Engineer: A tryptophan sits on a strand of our target, the carbon storage regulator from the Stutzerimonas stutzeri group, beside a stretch of hydrophobic side chains. We have a 76-residue minibinder for that site.

Target: MGKLLINRNRGQRVRLGVAEGHDPAELIRQLMTEGIWIEGEWVEARGQFRLVIEAPDGVQVLREELLANVR

Starting binder: SEDERRRASLRLATTLAFQVLAQAATSRAAGRRVRRGKRRADAILEDDGLSVDQQRDRIMPILQEVVDFIQAERAQ

Co-folded model of the target and the binder:
Amino acid sequence: MGKLLINRNRGQRVRLGVAEGHDPAELIRQLMTEGIWIEGEWVEARGQFRLVIEAPDGVQVLREELLANVR
Amino acid sequence: SEDERRRASLRLATTLAFQVLAQAATSRAAGRRVRRGKRRADAILEDDGLSVDQQRDRIMPILQEVVDFIQAERAQ
């Protein structure tokens, strides 16, 4: 279970995906037992949302502007 | 509420679990199993009469069925 902190302006998104190179059975077990948790707060000093994302290591979290392809 | 948070977490985890299976599925037969499994899981997630734990317990065997199918294909 990894924890990632991401700041976003209004309207900016993140995408959750699946990284390659992980055993499917094990990743599914982690997903269904540990889950995915997202906490957010507005940070007035920065004018941004701060997201804290907790997910198994096989879950890829990307800022939308870095995506190579649209799915 | 905590119940609402747990349901949202389960829904997200289930969605990504089926994406794991979709990436692992390299045949048309496996792809059909993934899509059918996802439809079954979505119906369970929409059943408000089930607790979060009951939803998870019913979704896990569906996921396992697809995992088993894909692993059996790869062992051939």

How do they fit together?

Analyst: The structures are predictions, and each change's effect is inferred from the modelled interface, with nothing measured. The binder's first helix runs from target Trp37 past Ile36, Leu31 and Ile28 to Val18 and Pro24. Its third helix rests on target Met32, Ile28 and Ala25.

Engineer: Every swap is in the binder. What comes of Leu10Val, Val20Leu, Leu63Met and Val67Gly?

Analyst: They rank far worse than the start, with no reliable placement on the target. Binder Val20 normally nestles among target Val18, Pro24, Leu27 and Ile28, where leucine may fit poorly. Glycine also removes the side chain touching target Ala25.

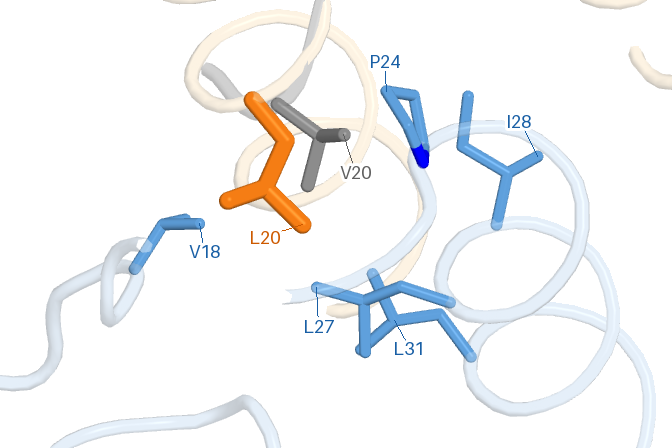
Val20Leu overlaid on the earlier pose near target Val18, Pro24 and Ile28, with the old side chain gray, the new one orange and target residues blue. Dashes in these pictures mark polar contacts in a single prediction; the description keeps to bonds found in a majority of the models.

Engineer: And Arg5Met, Ala13Glu and Gln19His?

Analyst: That ranks worse. Glu13 keeps alanine's contact with target Leu31 and reaches Gly35, while His19 settles against target Val18. However, binder Ser9 loses its hydrogen bond to the target's Ile36 backbone and its contact with Trp37, which may outweigh those gains.

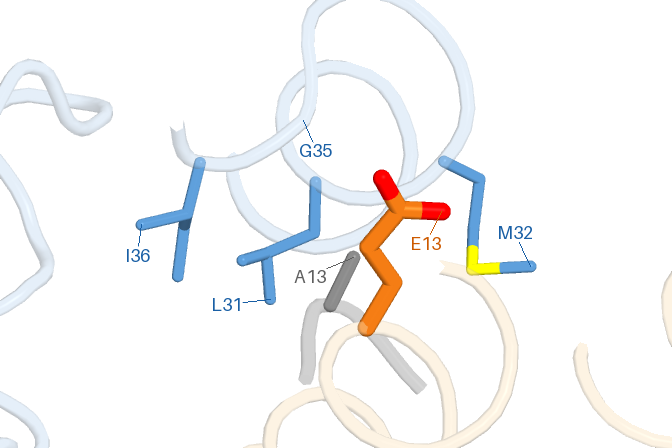
Ala13Glu beside target Leu31, Gly35 and Ile36.

Engineer: What about Ala13Glu with Thr14Ser, Gln19Leu and Leu63Tyr?

Analyst: This round ranks far worse, and no dependable complex emerges. Binder Leu63, in the third helix, ordinarily lies against target Ile28 and Met32. Tyrosine could crowd that spot, and glutamate again brings charge beside target Leu31.

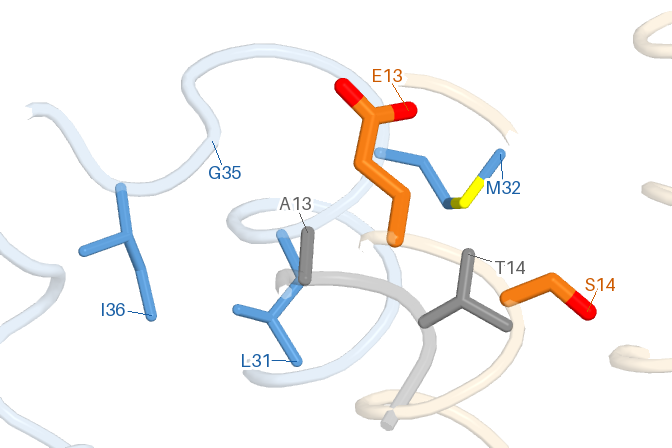
Ala13Glu and Thr14Ser near target Leu31 and Met32.

Engineer: Next come Arg6Leu, Ser9Val, Gln19Phe and Val20Tyr.

Analyst: The variant ranks far worse, its position uncertain. Valine lacks the hydroxyl that lets serine hydrogen-bond to a backbone, here at target Ile36. Tyrosine may also be too large for binder Val20's hollow.

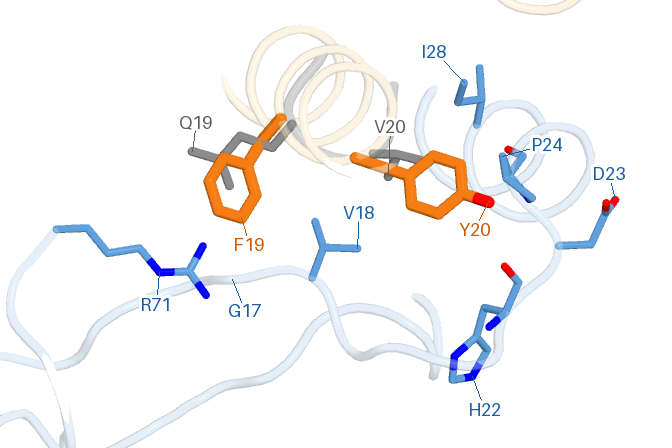
Val20Tyr and Gln19Phe overlaid on the earlier pose near target Val18, Pro24 and Ile28.

Engineer: How do Ala13Glu, Ala24Arg and Val67Ser fare?

Analyst: They rank far worse, without a convincing binding arrangement. The original binder side chains make small nonpolar contacts with target Leu31, Pro24 and Ala25, respectively. Charged or polar replacements would plausibly give up water with little in return.

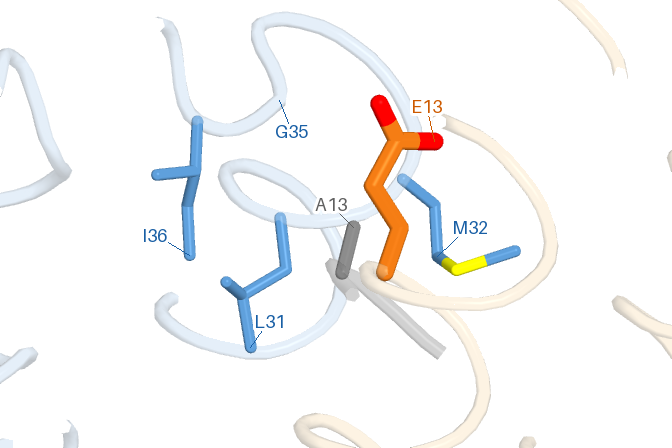
Ala13Glu with target Leu31, Met32 and Gly35.

Engineer: Take Arg11Ala, Leu12Ile, Lys38Arg and Val67Ile.

Analyst: The ranking is about level, so the start remains the running best. Binder Ile67 keeps target Ala25 and adds Ile28. Meanwhile, binder Ile12 holds target Ile36 but loses Leu16, and binder Ala24 leaves target Pro24. Gains and losses may cancel. Binder positions 11 and 38 have no lasting contact either way.

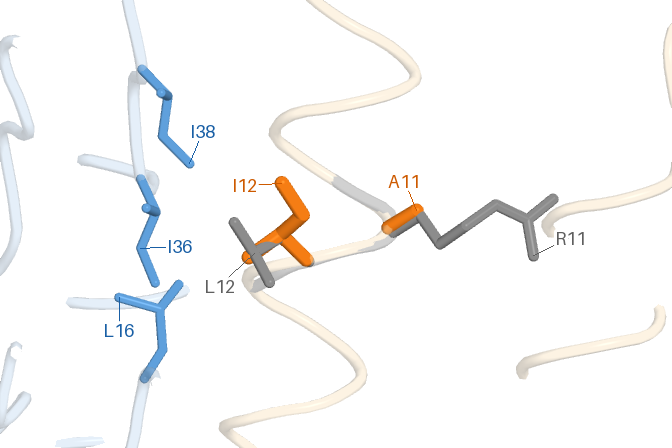
Leu12Ile and Arg11Ala near target Leu16, Ile36 and Ile38.

Engineer: What happens with Ser9Thr, Leu12Tyr, Leu16Ala and Ile59Leu?

Analyst: The design ranks far worse and cannot be placed with confidence. Binder Leu16 spans target Leu16, Leu31, Ile36 and Val59, so alanine might leave a cavity. Tyrosine at 12 adds bulk nearby, and neither effect is isolated.

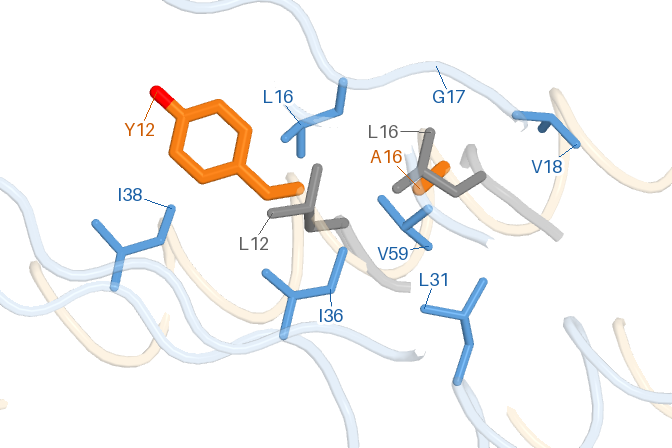
Leu16Ala and Leu12Tyr among target Leu16, Leu31, Ile36 and Val59.

Engineer: And Leu10Tyr, Ala17Val and Leu21Val?

Analyst: That set ranks far worse, leaving the docking unresolved. Binder Ala17 and Leu21 both meet target Ile28 from successive helical turns. Enlarging one and shortening the other may spoil the fit, and valine favors helices less than either.

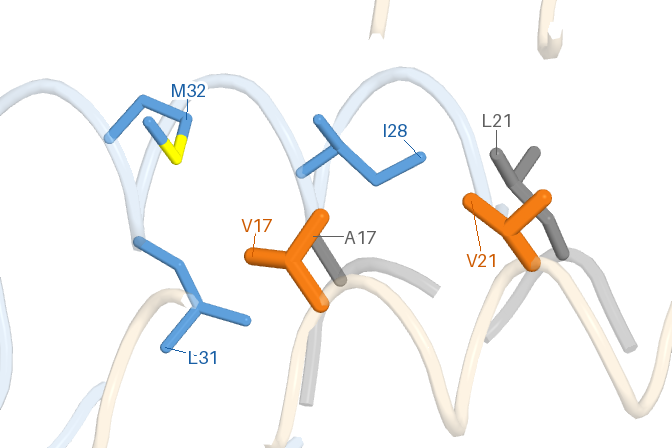
Ala17Val and Leu21Val beside target Ile28 and Leu31.

Engineer: Suppose we have Ser9Val, Leu12Ile and Leu16Tyr.

Analyst: The result ranks far worse, with no trustworthy pose. Leu12Ile appeared in the level round, so suspicion falls more on losing serine's hydroxyl near target Ile36, or on wedging tyrosine into the hydrophobic patch around target Leu31.

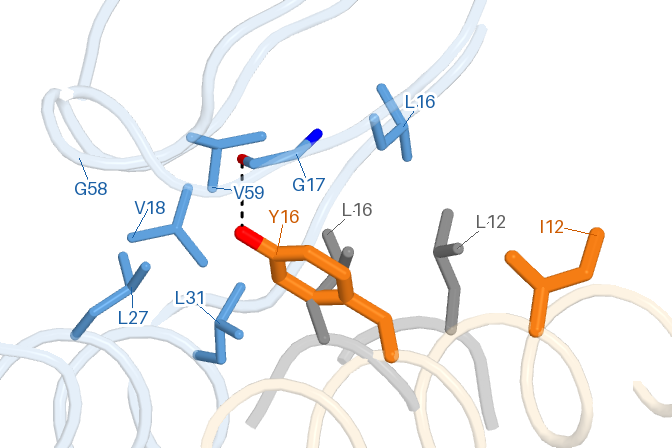
Leu16Tyr and Leu12Ile near target Leu16, Leu31 and Val59.

Engineer: What of Arg6Ile, Val20Lys, Ala24Leu and Met60Ala?

Analyst: Together they rank far worse, and the complex is poorly defined. Lysine at 20 would bring charge among target Val18, Leu27 and Ile28, with no acid there to pair with. Alanine at 60 probably cannot reach target Met32 as methionine does.

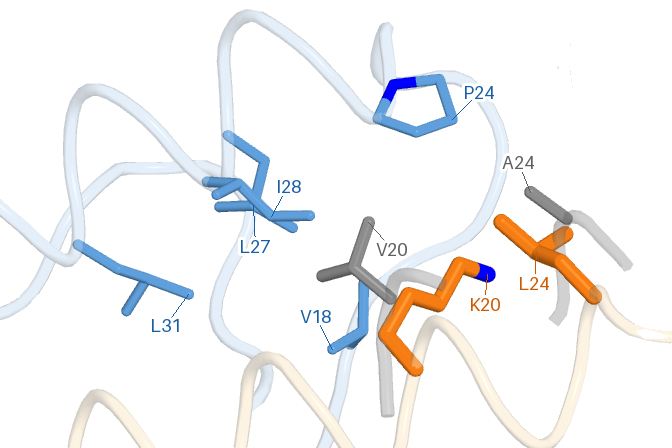
Val20Lys and Ala24Leu near target Val18, Pro24 and Ile28.

Engineer: Now Ala8Lys, Leu16Val and Val67Ile?

Analyst: This ranks better and becomes the running best, with all three carried forward. Binder Ile67 again extends from target Ala25 to Ile28. Binder Val16 keeps target Leu31 and Ile36 but releases Leu16 and Val59, while Lys8 has no stable contact. Binder Ala13 gains target Gly35, though binder Leu12 loses target Leu16 and Gln23 loses its hydrogen bond to the target's Val18 backbone.

Engineer: So it improves despite those losses?

Analyst: Yes. The smaller valine may let the helix seat differently, but the contacts don't settle it. Val67Ile also appeared in the level round, so it is no guarantee of improvement.

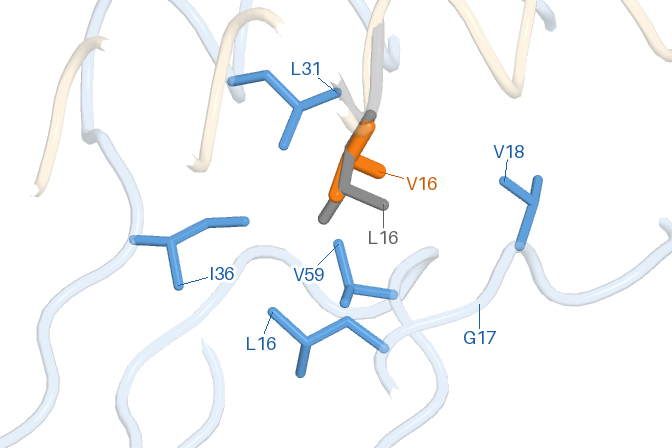
Leu16Val among target Leu16, Leu31, Ile36 and Val59.

Engineer: From there, what do Arg56Leu, Ile67Leu and Gln71Ala do?

Analyst: They rank far worse than the running best, with no credible placement. All lie in the third helix. Leucine branches differently from isoleucine and may sit poorly on target Ala25 and Ile28, while Arg56Leu alters a contact with target Met32.

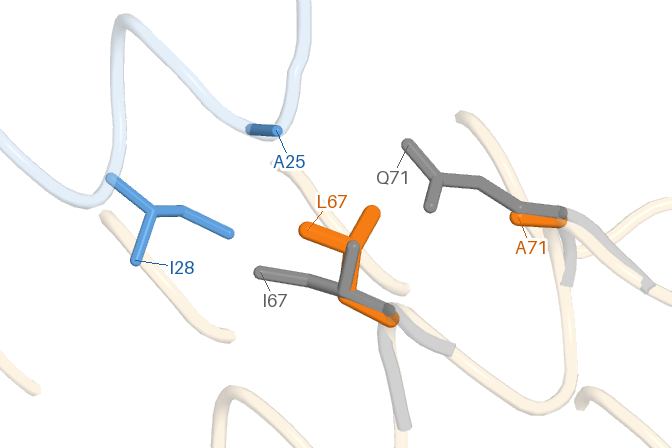
Ile67Leu and Gln71Ala overlaid on the earlier pose by target Ala25 and Ile28.

Engineer: How about Arg6Met, Ala13Lys, Val20Ile and Arg56Lys?

Analyst: That combination ranks far worse, and its orientation is unclear. Binder Ala13 lies against target Leu31 and Gly35. Lysine, like glutamate earlier, may be too long and charged for that close approach, though the other swaps could contribute.

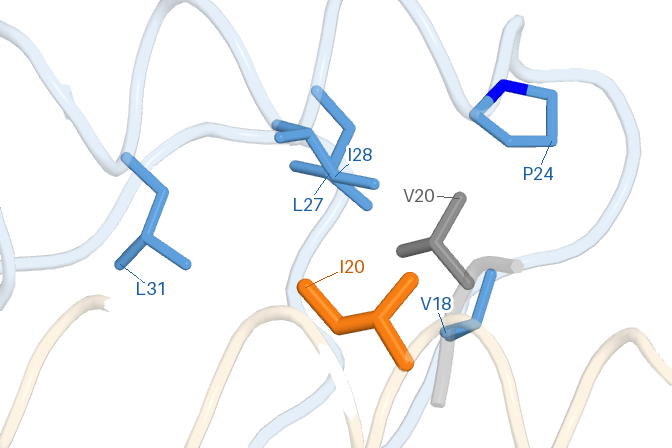
Val20Ile among target Val18, Pro24, Leu27 and Ile28.

Engineer: And Val20Ile with Met60Tyr and Ile67Val?

Analyst: It ranks worse. Ile20 keeps valine's partners, and Tyr60 adds target Arg29 to Met32, which binder Leu10 now touches too. But binder Val67 and Ala17 both lose target Ile28, and binder Ile59 loses Met32. Thinner coverage of target Ile28 is a plausible cost.

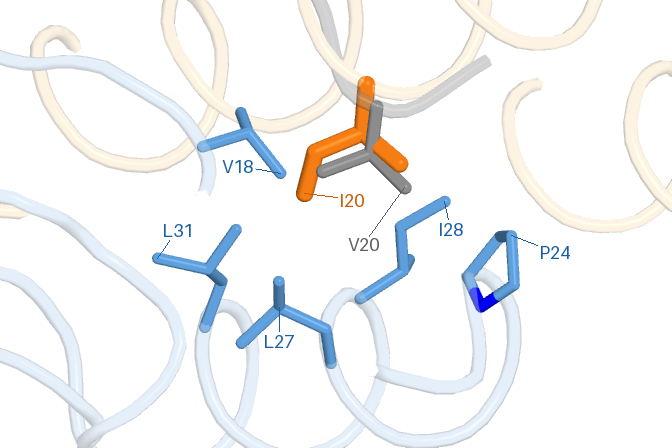
Val20Ile with target Val18, Pro24 and Ile28.

Engineer: What follows from Leu12Ile, Val16Leu and Ala17Ser?

Analyst: The ranking is worse. Binder Leu16 regains target Leu16 and Val59, Ile12 stays on target Ile36, and Ser17 stays on target Ile28, now with a polar hydroxyl. Binder Ala13 loses target Gly35. This is consistent with valine at 16 seating the helix better, without proving it.

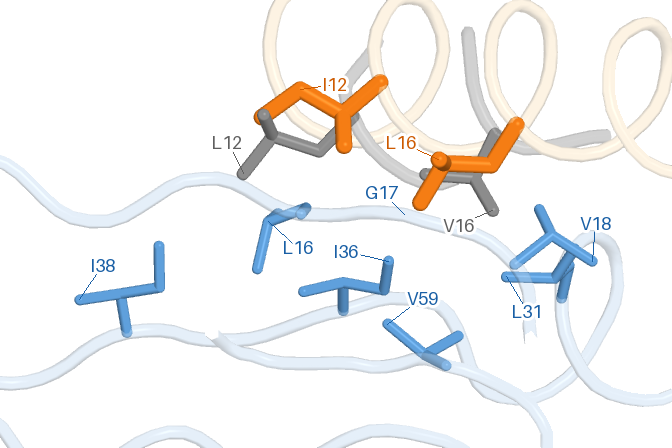
Val16Leu and Leu12Ile near target Leu16, Ile36 and Val59.

Engineer: Consider Gln23Arg, Arg28Pro, Ile44Val and Met60Lys.

Analyst: These rank better, and all four enter the running best. Binder Arg23 keeps glutamine's packing against target Val18 and adds a salt bridge to Glu20, in a target loop. Lys60 still meets target Met32, presumably through its hydrocarbon stem, and binder Leu10 gains that residue as Ile59 loses it. Binder Pro28 and Val44, in the second helix, make no persistent target contact. The salt bridge is an appealing explanation, but it isn't tested alone.

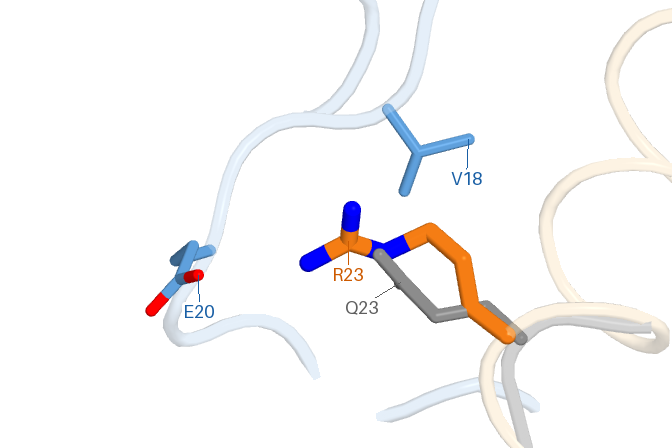
Gln23Arg beside target Val18 and Glu20.

Engineer: Where do Leu12Arg, Ala17Asn and Val20His land?

Analyst: They rank far worse than the new running best, with no well-supported pose. Binder Leu12 covers target Ile36 and Ile38, Ala17 meets target Ile28, and Val20 fills its hydrophobic hollow. Making them all polar probably undermines the first helix's binding face.

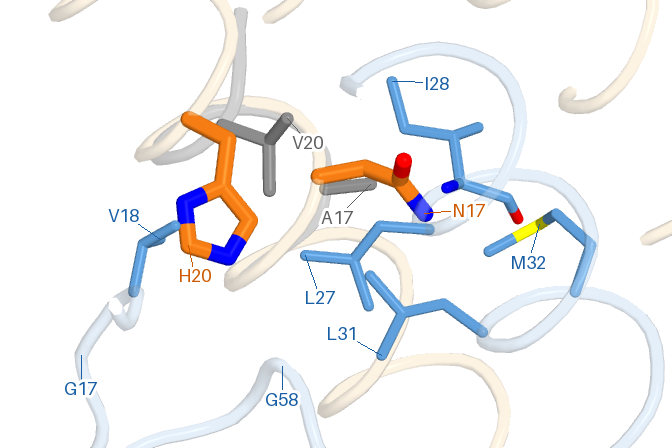
Val20His and Ala17Asn overlaid on the earlier pose near target Val18, Leu27 and Ile28.

Engineer: And Leu10Val, Ala17Tyr, Arg23Phe and Arg56Ile?

Analyst: This variant ranks far worse, and the prediction gives it no firm position. Phenylalanine cannot form the salt bridge with target Glu20, and tyrosine needs much more room against target Ile28 than alanine does. Either could matter.

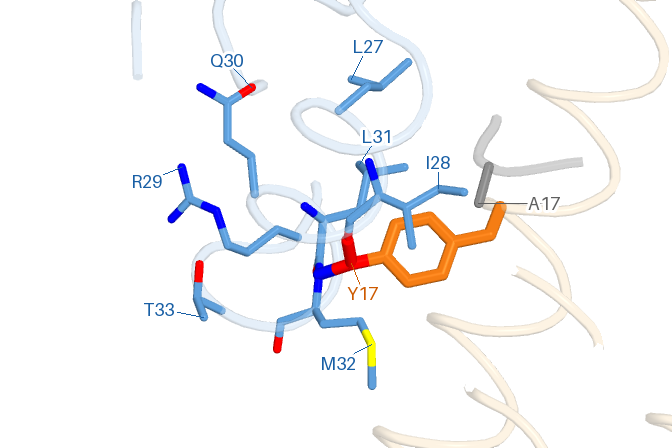
Ala17Tyr near target Ile28, Leu31 and Met32.

Engineer: What about Thr14Tyr, Ala17Ile and Leu63Met?

Analyst: They rank far worse. Binder Ile17 adds target Leu31 to Ile28, and Val16 gains target Val59, while Tyr14 finds no steady partner. In the third helix, Met63 keeps target Met32 but loses Ile28, and Ile67 loses target Ala25. Extra bulk at 17 may displace that helix, or methionine may simply fit less well.

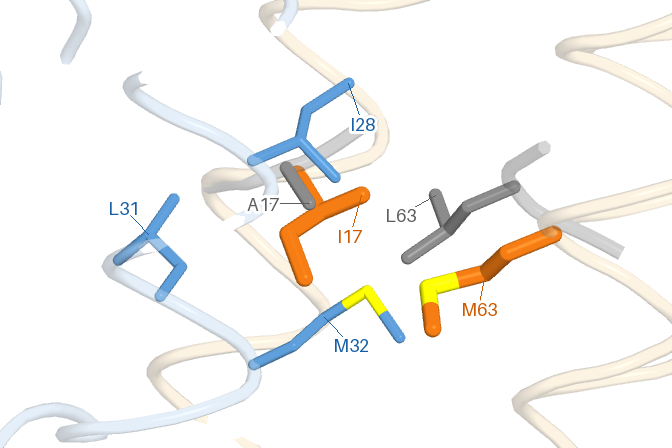
Ala17Ile and Leu63Met around target Ile28, Leu31 and Met32.

Engineer: Which design comes out best overall?

Analyst: The one carrying Ala8Lys, Leu16Val, Gln23Arg, Arg28Pro, Ile44Val, Met60Lys and Val67Ile. It ranks far better than the start and has a confidently predicted interface. In that model, binder Gln19 also hydrogen-bonds to the target's Leu16 backbone, and binder Val16 touches that same leucine.

Final binder: SEDERRRKSLRLATTVAFQVLARAATSPAAGRRVRRGKRRADAVLEDDGLSVDQQRDRIKPILQEVIDFIQAERAQ

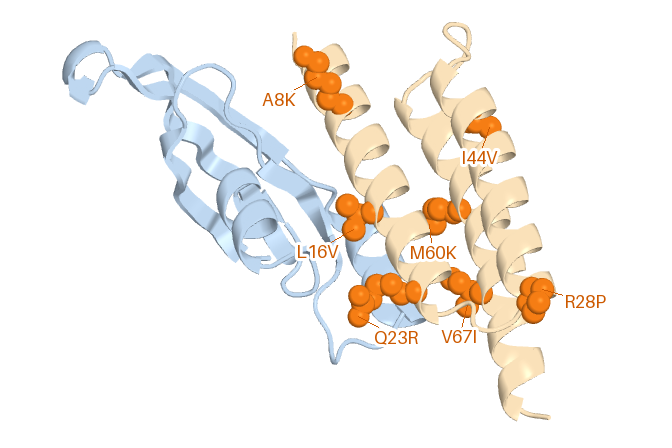
The whole final complex, with the target pale blue, the binder pale orange and side chains that differ from the start as orange spheres.

Engineer: So what does this target want from a binder?

Analyst: The predictions favor a closely fitted hydrophobic face, though grouped swaps leave each preference an inference. On the first helix, that means small alanines at 13 and 17 against target Leu31 and Ile28, compact valines at 16 and 20, and leucines at 12 and 21. From the third helix, Leu63 and Ile67 complete the cover over target Ile28, while Leu63 and Lys60 meet target Met32.

The favored polar contacts are binder Ser9 to the target's Ile36 backbone beside Trp37, binder Gln19 to the target's Leu16 backbone, and binder Arg23 to target Glu20. The predictions argue against charge or aromatic bulk at binder positions 12, 13, 16, 17 and 20, and against uncovering target Ile28. A larger side chain that touches more of the target is not necessarily a better fit.